User: The target is a DUF2283 domain-containing protein from an unclassified Mesorhizobium.

Target sequence: MSFEHLGRHYAIYMQSDVHRDGMALELMDETNHPHTLVLEVFYSDADGTLTLTAHREAVPLELVEMAASQARIRLPPADNRFGLSTG

Starting minibinder: QDAAVSFYLFKRALKAEAKAGGLDPVPALERAVKEKRKEIKANGYDRYLSKLTPEQKKRIEELFGLKPGEPPTEDQIAEELARDLVEKVLQ

Predicted starting complex, target first:
């Protein structure tokens, strides 16, 4: 997913951290190279929490809202590969 | 299915195999390299380069004979990250 906000280009990615038991959603600023991390929402497999970490000061609230909204939709990811979600 | 989600599910399956006592580290590493390589190719080299710790960069440089400051390839990053996962899982 990619979008523009106030003349900057952003993209949202899923990321699985090798060292943490969980899954992250990352909002990246892709206006210039190198691409830089703005926000991370991490879902912990250990306790089921979602946590937000900002990697910049003064992050526009619209970016926070976008990341949180997408994180609630996408985290944790469902294991839905074969449609076997019925009991 | 998103390549990062696929790796997440693979990581969970690998941990379950290790907990059950059935994990062979050699094929596990080969599988992990394949899965991480797919993720890096799909999501972009720059994302994964920027996330390497100084320790990981140093290990890649030593293992693959890179000059100081020489950027690693996608394959080299995938091997390092896969090794980290398998070592963690086998702890």
């Amino acid at each position: 997913m990619s979008f523009e906000h106030l003349g900057r280009h952003y993209a949202i990615y899923m990321q699985s951290d090798v060292h943490r038991d969980g899954m992250a959603l990352e909002l990246m600023d892709e206006t210039n190279h190198p691409h830089t991390l703005v926000l991370e929402v991490f879902y912990s497999d250990a306790d089921g929490t979602l946590t937000l970490t900002a990697h910049r000061e003064a992050v526009p609230l619209e970016l926070v809202e976008m990341a949180a909204s997408q994180a609630r939709i996408r985290l944790p990811p469902a294991d839905n590969r074969f449609g076997l979600s019925t009991g | 299915q998103d390549a990062a989600v696929s790796f997440y599910l693979f990581k969970r399956a690998l941990k379950a195999e290790a907990k059950a006592g059935g994990l062979d580290p050699v094929p596990a590493l080969e599988r992990a390299v394949k899965e991480k390589r797919k993720e890096i190719k799909a999501n972009g080299y720059d994302r994964y380069l920027s996330k390497l710790t100084p320790e990981q960069k140093k290990r890649i440089e030593e293992l693959f004979g890179l000059k100081p400051g020489e950027p690693p390839t996608e394959d080299q990053i995938a091997e390092e990250l896969a090794r980290d996962l398998v070592e963690k899982v086998l702890q």

Reply: All structures and binding changes described here are computed predictions, not experimental observations.

User: What does the binder replacement D46S do?

Reply: Predicted affinity is essentially unchanged. Asp46, in helix 3, only grazes target His33, and serine makes no lasting contact, so there seems little to lose or gain. The starting design remains the incumbent, the best so far.

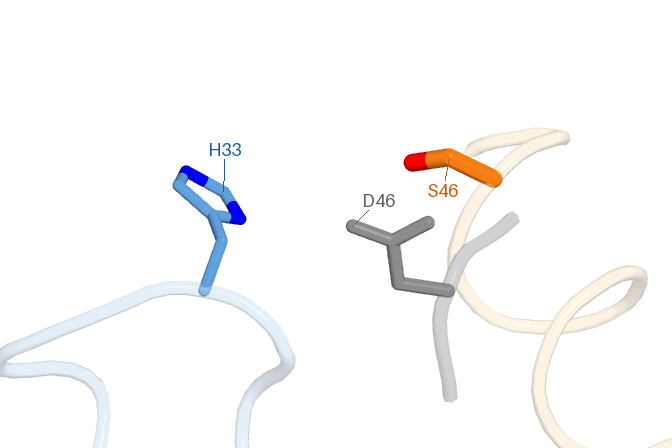
D46S near target His33, with the old side chain gray, the new one orange and target residues blue. These views use one predicted model apiece and draw its polar contacts as dashes; the description keeps to bonds found in a majority of the models.

User: And K15R+D84E?

Reply: This mutant is favored by the calculation and becomes the incumbent. In helix 1, Lys15 forms a salt bridge with target Asp21, while arginine, with its broad charged tip, bridges both Asp21 and Asp45. In helix 5, Asp84 rests against target His19, and the longer glutamate adds a hydrogen bond to it. Either gain could be responsible.

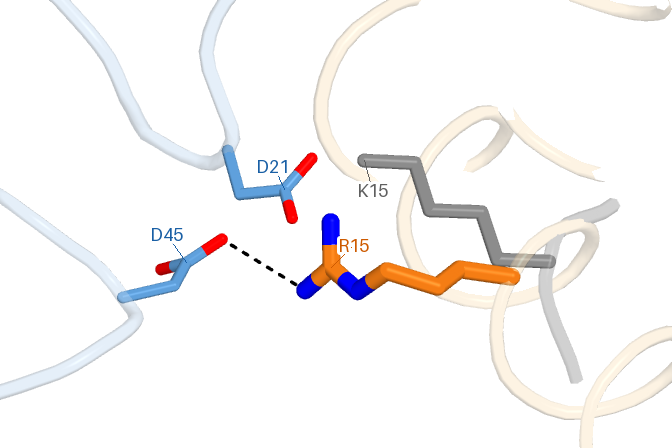
K15R with target Asp21 and Asp45.

User: How does S6D+Y48Q+L81W fare?

Reply: Predicted affinity decreases, so the incumbent stays. Binder position 6 still has no stable contact, and position 48 still just brushes target Gln15. Leu81 lies against target Val18; tryptophan also reaches His19, but binder Lys88 loses its packing there. The large ring may displace a useful neighbor, though its effect is not isolated.

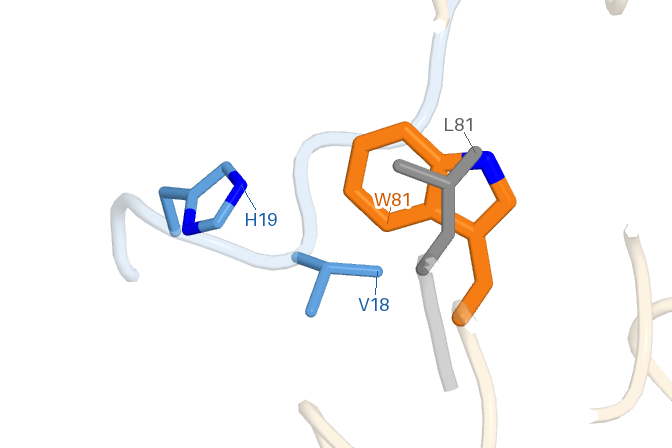
L81W with target Val18 and His19.

User: What about R12Y+K88Y?

Reply: It is expected to be a weaker binder and is dropped. Tyr12 packs and hydrogen-bonds with target Asp45, which Arg12 only skims. Tyr88 stays against target His19 but turns lysine's salt bridge with Asp21 into a hydrogen bond. Losing that charge may matter, although other contacts shift too: binder Lys11 picks up a bridge to target Asp21, and binder Phe7 leaves target Val18.

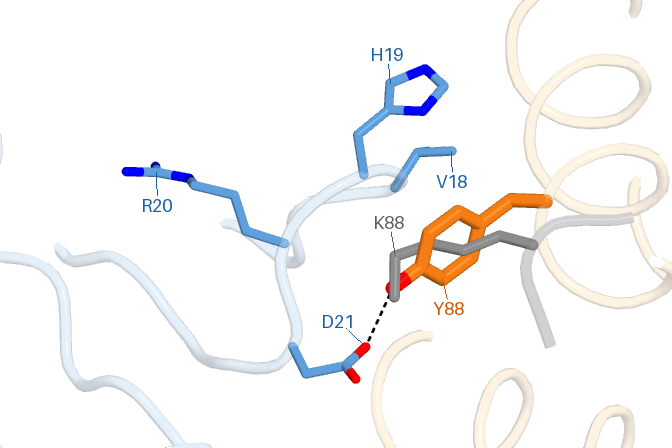
K88Y with target Val18, His19, Arg20 and Asp21.

User: What happens with Q1K+F7Q+K51H?

Reply: The calculation strongly disfavors it. The mutant cannot be placed reliably on the target, so its contacts are unknown. In the incumbent, Gln1 has no steady partner, Phe7 meets target Val18, and Lys51 pairs with target Glu26. Removing the hydrophobic ring or substituting a mostly neutral histidine could each contribute.

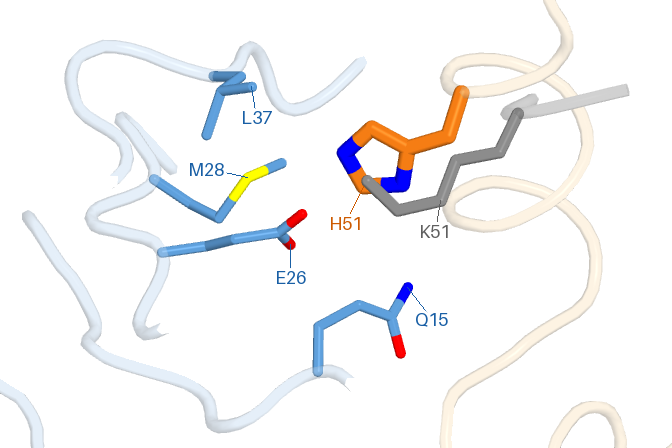
K51H with target Gln15, Glu26, Met28 and Leu37.

User: And Q1L+Q56F+L81A?

Reply: Predicted affinity decreases sharply. Leu1 gains only a glancing contact with target Arg81, and Phe56 loses glutamine's faint touch on target His19. Ala81 hardly reaches target Val18, and binder Glu84 loses its hydrogen bond to His19. Leucine may be the size that suits position 81, since mutants with larger and smaller residues both lose ground, though neither isolates it.

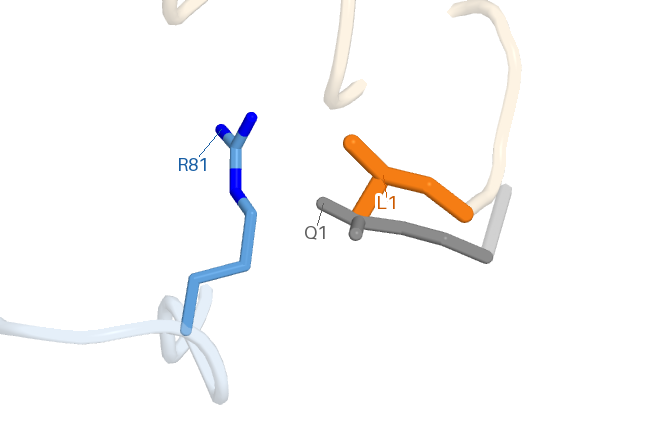
Q1L with target Arg81.

User: What does F7H+K51L do?

Reply: It is disfavored by the calculation. His7 exchanges phenylalanine's contact with target Val18 for packing and a hydrogen bond at Ser16, while binder Lys11 loses its own bond to that serine. Leu51 cannot form the salt bridge to target Glu26 and merely grazes Gln15. The missing charge pair is a plausible cost.

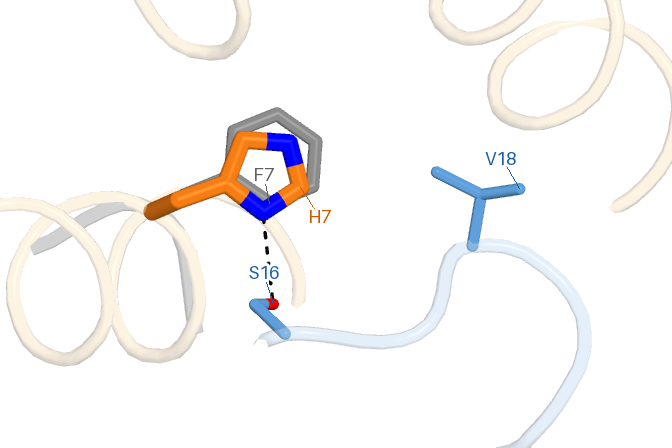
F7H with target Ser16 and Val18.

User: How about Y8F+R47K?

Reply: Predicted affinity stays about level, and the incumbent is retained. Phe8 loses tyrosine's hydrogen bond to target Asp45 but still nestles among Gly22, Met23, Asp45 and Pro77, adding Tyr43. Lys47 keeps the bridge to target Glu26 while leaving Tyr13. Preserving the ring and the charge may suffice, or a new bridge from binder Arg12 to target Asp45 may compensate.

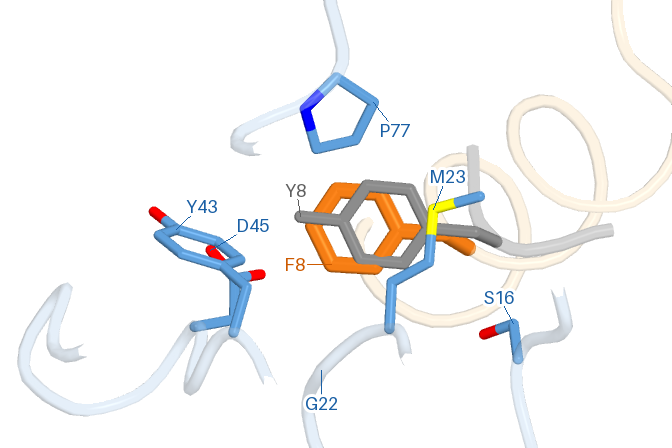
Y8F with target Ser16, Gly22, Met23, Tyr43, Asp45 and Pro77.

User: And K11Y?

Reply: Predicted affinity increases, making this the incumbent. In helix 1, Lys11 hydrogen-bonds to target Ser16 and the backbone of Asp17, Arg20 and Gly22. Tyrosine instead leans on target Val18, which binder Phe7 vacates, and hydrogen-bonds to target Asp21. A ring tipped with a hydroxyl seems to suit these neighboring hydrophobic and acidic residues. Binder Asp2 also gains a salt bridge to target Arg74.

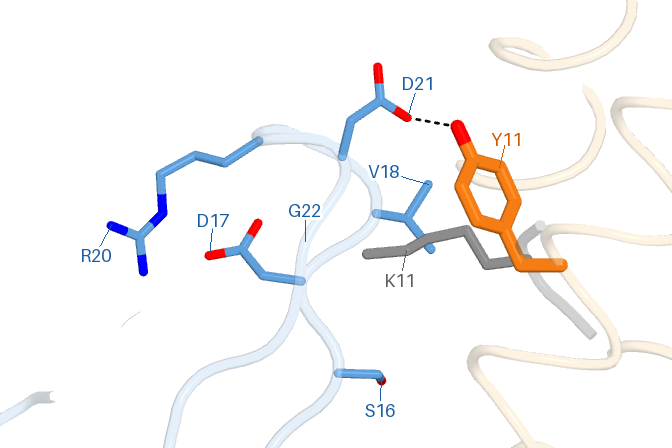
K11Y with target Ser16, Asp17, Val18, Arg20, Asp21 and Gly22.

User: What about R47W?

Reply: This is expected to be a much weaker binder. Arg47, in helix 3, rests on target Tyr13, hydrogen-bonds to Gln15 and forms a salt bridge with Glu26. Tryptophan touches the same residues but makes neither polar interaction, and binder Leu9 loses contact with target Pro77 and Ala78. As a lone replacement, it suggests that bulk cannot stand in for charge here.

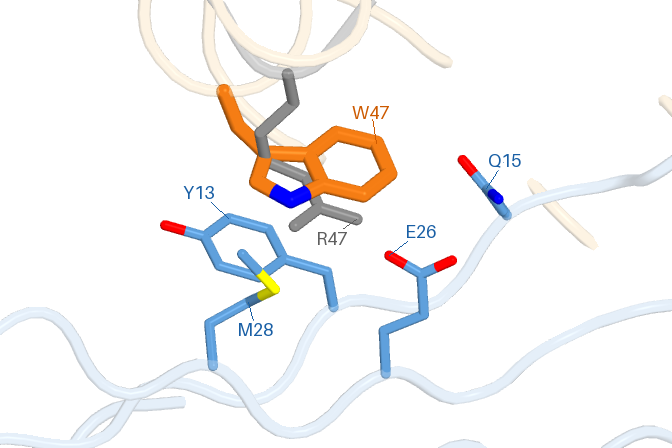
R47W with target Tyr13, Gln15, Glu26 and Met28.

User: How does D2W+R47K+K51P fare?

Reply: It is heavily disfavored by the calculation, and no dependable complex emerges. The replacements remove the charges through which binder Asp2 and Lys51 pair with target Arg74 and Glu26, respectively, and proline may distort helix 3. Lys47 is tolerated alongside Y8F, making the other two replacements likelier causes.

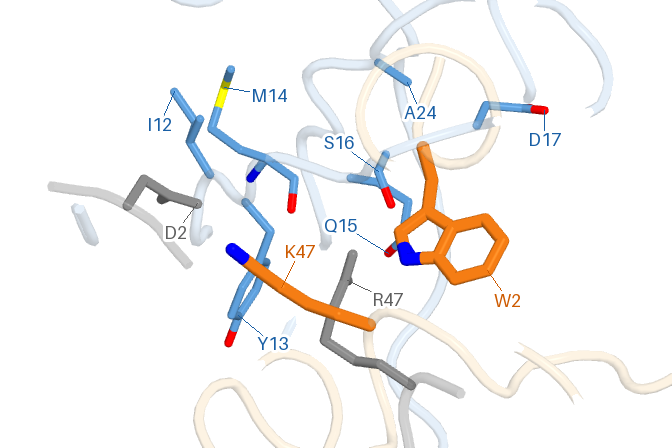
R47K and D2W laid onto the incumbent's pose, with target residues including Tyr13, Met14 and Gln15.

User: What happens with F10L+K36M+D75E?

Reply: The calculation favors it, and all three replacements carry forward. Binder positions 10 and 75 have no persistent target contact before or after, and Met36, in helix 2, gives up lysine's hydrogen bond to target Ser16. Binder Asn43 gains packing with target Tyr13, and binder Lys51 a hydrogen bond to target Gln15, but helix 1 sheds some packing. The contacts do not clearly explain this result.

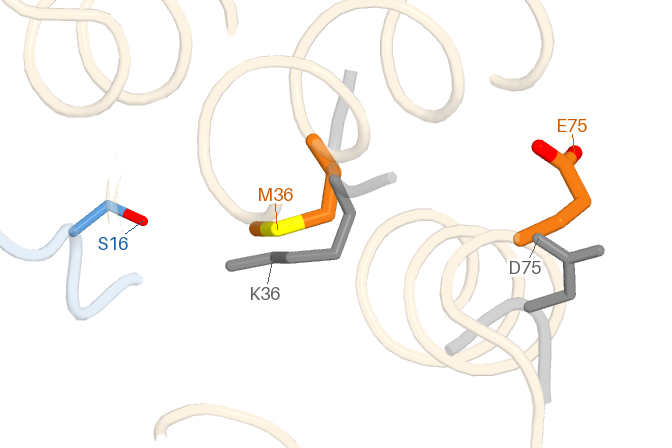
K36M and D75E with target Ser16.

User: And E35F+K51R+L85A?

Reply: This mutant is expected to be a stronger binder and takes over as incumbent. Arg51 keeps the bridge to target Glu26 but drops lysine's contacts with Gln15. Ala85 meets target Val18 as leucine does, and binder position 35 remains without a steady partner. Binder Val5, Tyr8 and Leu9 regain packing with target Pro77, Ser16 and Ala78, respectively, while other contacts, including the bridge to target Arg74, disappear. Helix 1 may sit better, but no single replacement can be credited.

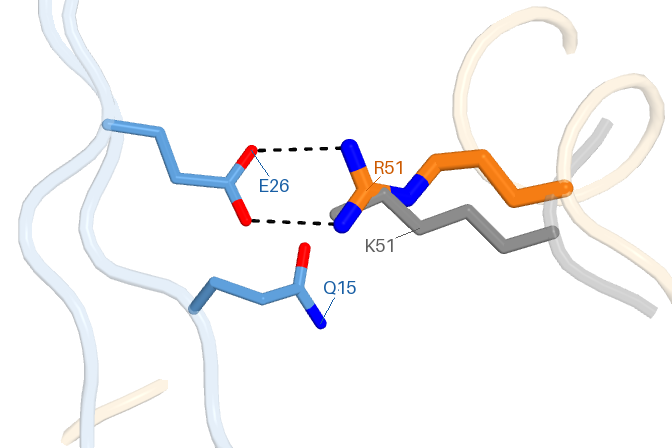
K51R with target Gln15 and Glu26.

User: What does R15K+R51N+E84Y do?

Reply: Predicted affinity decreases steeply, and the binder's placement becomes uncertain. In the incumbent, Arg15 bridges target Asp21 and Asp45, Arg51 pairs with target Glu26, and Glu84 hydrogen-bonds to target His19. The starting design docks with Lys15, so the short, neutral Asn51 or bulky Tyr84 seems more suspect.

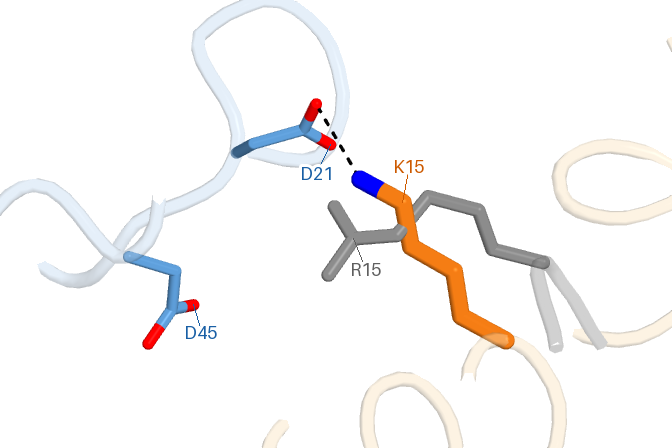
R15K with target Asp21 and Asp45.

User: How about Y8E+L9Q+R47Q?

Reply: The calculation disfavors it by a wide margin and finds no trustworthy bound arrangement. Binder Tyr8 fills a site spanning target Ser16, Asp21 to Met23, Asp45 and Pro77, where glutamate would probably be repelled by the aspartates. Gln9 puts a polar group where leucine covers target Pro77 to Asp79, and Gln47 lacks arginine's charge for target Glu26. Any of these could hurt.

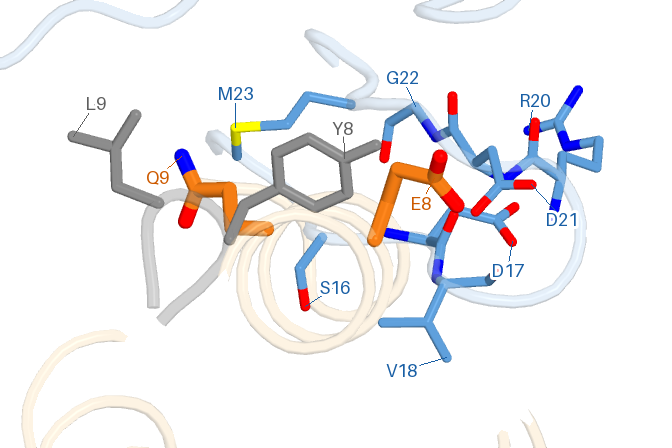
Y8E and L9Q laid onto the incumbent's pose, with target residues including Ser16, Asp21, Gly22 and Met23.

User: And R51M+E84Q+K88L?

Reply: A far weaker binder is expected, with no well-defined docking position. Binder Lys88 lies along target Val18 and His19, hydrogen-bonds to the Val18 backbone and pairs with Asp21; leucine could imitate only the packing. Met51 cannot form the bridge to target Glu26, and Gln84 may alter the bond to target His19. The lost charges are a likely cause.

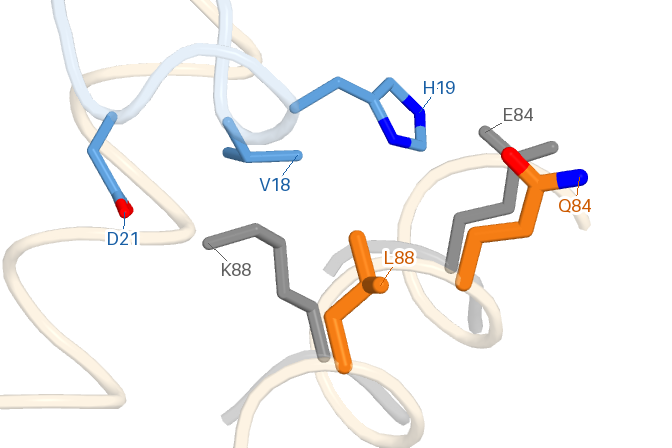
K88L and E84Q laid onto the incumbent's pose, with target Val18, His19 and Asp21.

User: What about Y48H+K88L?

Reply: Predicted affinity decreases greatly, and the new contacts cannot be assigned with confidence. Binder Tyr48 only brushes target Gln15, so suspicion falls on losing Lys88's polar links to target Val18 and Asp21. That fits every mutant replacing this lysine, although His48 could also disturb the binder itself.

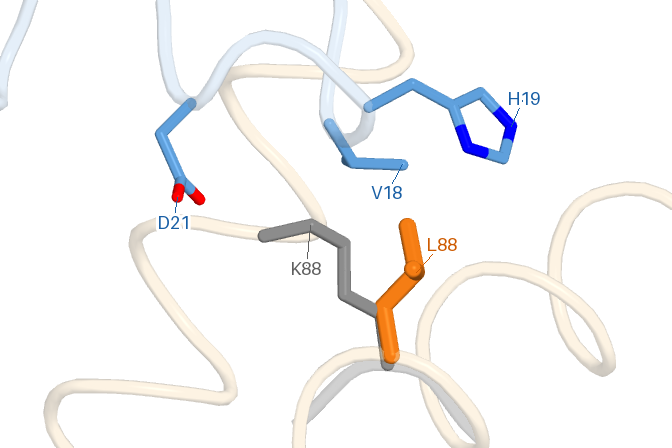
K88L laid onto the incumbent's pose, with target Val18, His19 and Asp21.

User: Which design is best overall?

Reply: The incumbent, carrying F10L+K11Y+K15R+E35F+K36M+K51R+D75E+D84E+L85A, is expected to be a much stronger binder than the starting design, and its interface is confidently predicted.

Final sequence: QDAAVSFYLLYRALRAEAKAGGLDPVPALERAVKFMRKEIKANGYDRYLSRLTPEQKKRIEELFGLKPGEPPTEEQIAEELAREAVEKVLQ

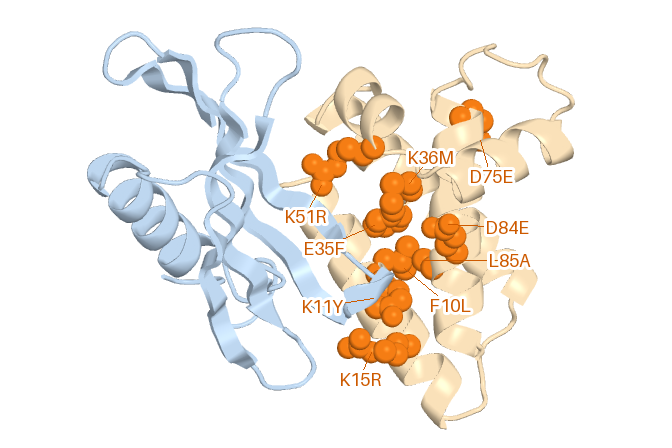
The final complex, with the target pale blue, the binder pale orange and side chains that differ from the start as orange spheres.

User: What does this target want from a binder?

Reply: The predictions favor a ridge of aromatic and hydrophobic side chains on helix 1. Val5 meets target Met14, Met23 and Pro77, and Leu9 covers target Pro77 to Asp79. Position 8 suits an aromatic ring beside target Gly22, Met23 and Asp45, with phenylalanine apparently tolerated. Tyr11, against target Val18 and Asp21, is the only gain traced to a single replacement.

They also favor long, positive side chains facing the target's acids: binder Arg15 for Asp21 and Asp45, binder Lys88 for Asp21, and arginine or lysine at binder positions 47 and 51 for Glu26. On helix 5, they favor Glu84 for target His19 and a medium-sized hydrophobic residue at position 81 for target Val18.

Avoid removing the positive charge at binder positions 47, 51 or 88, making positions 7 to 9 polar, or greatly resizing Leu81. Apart from R47W, those cautions are inferred from mutants with several replacements.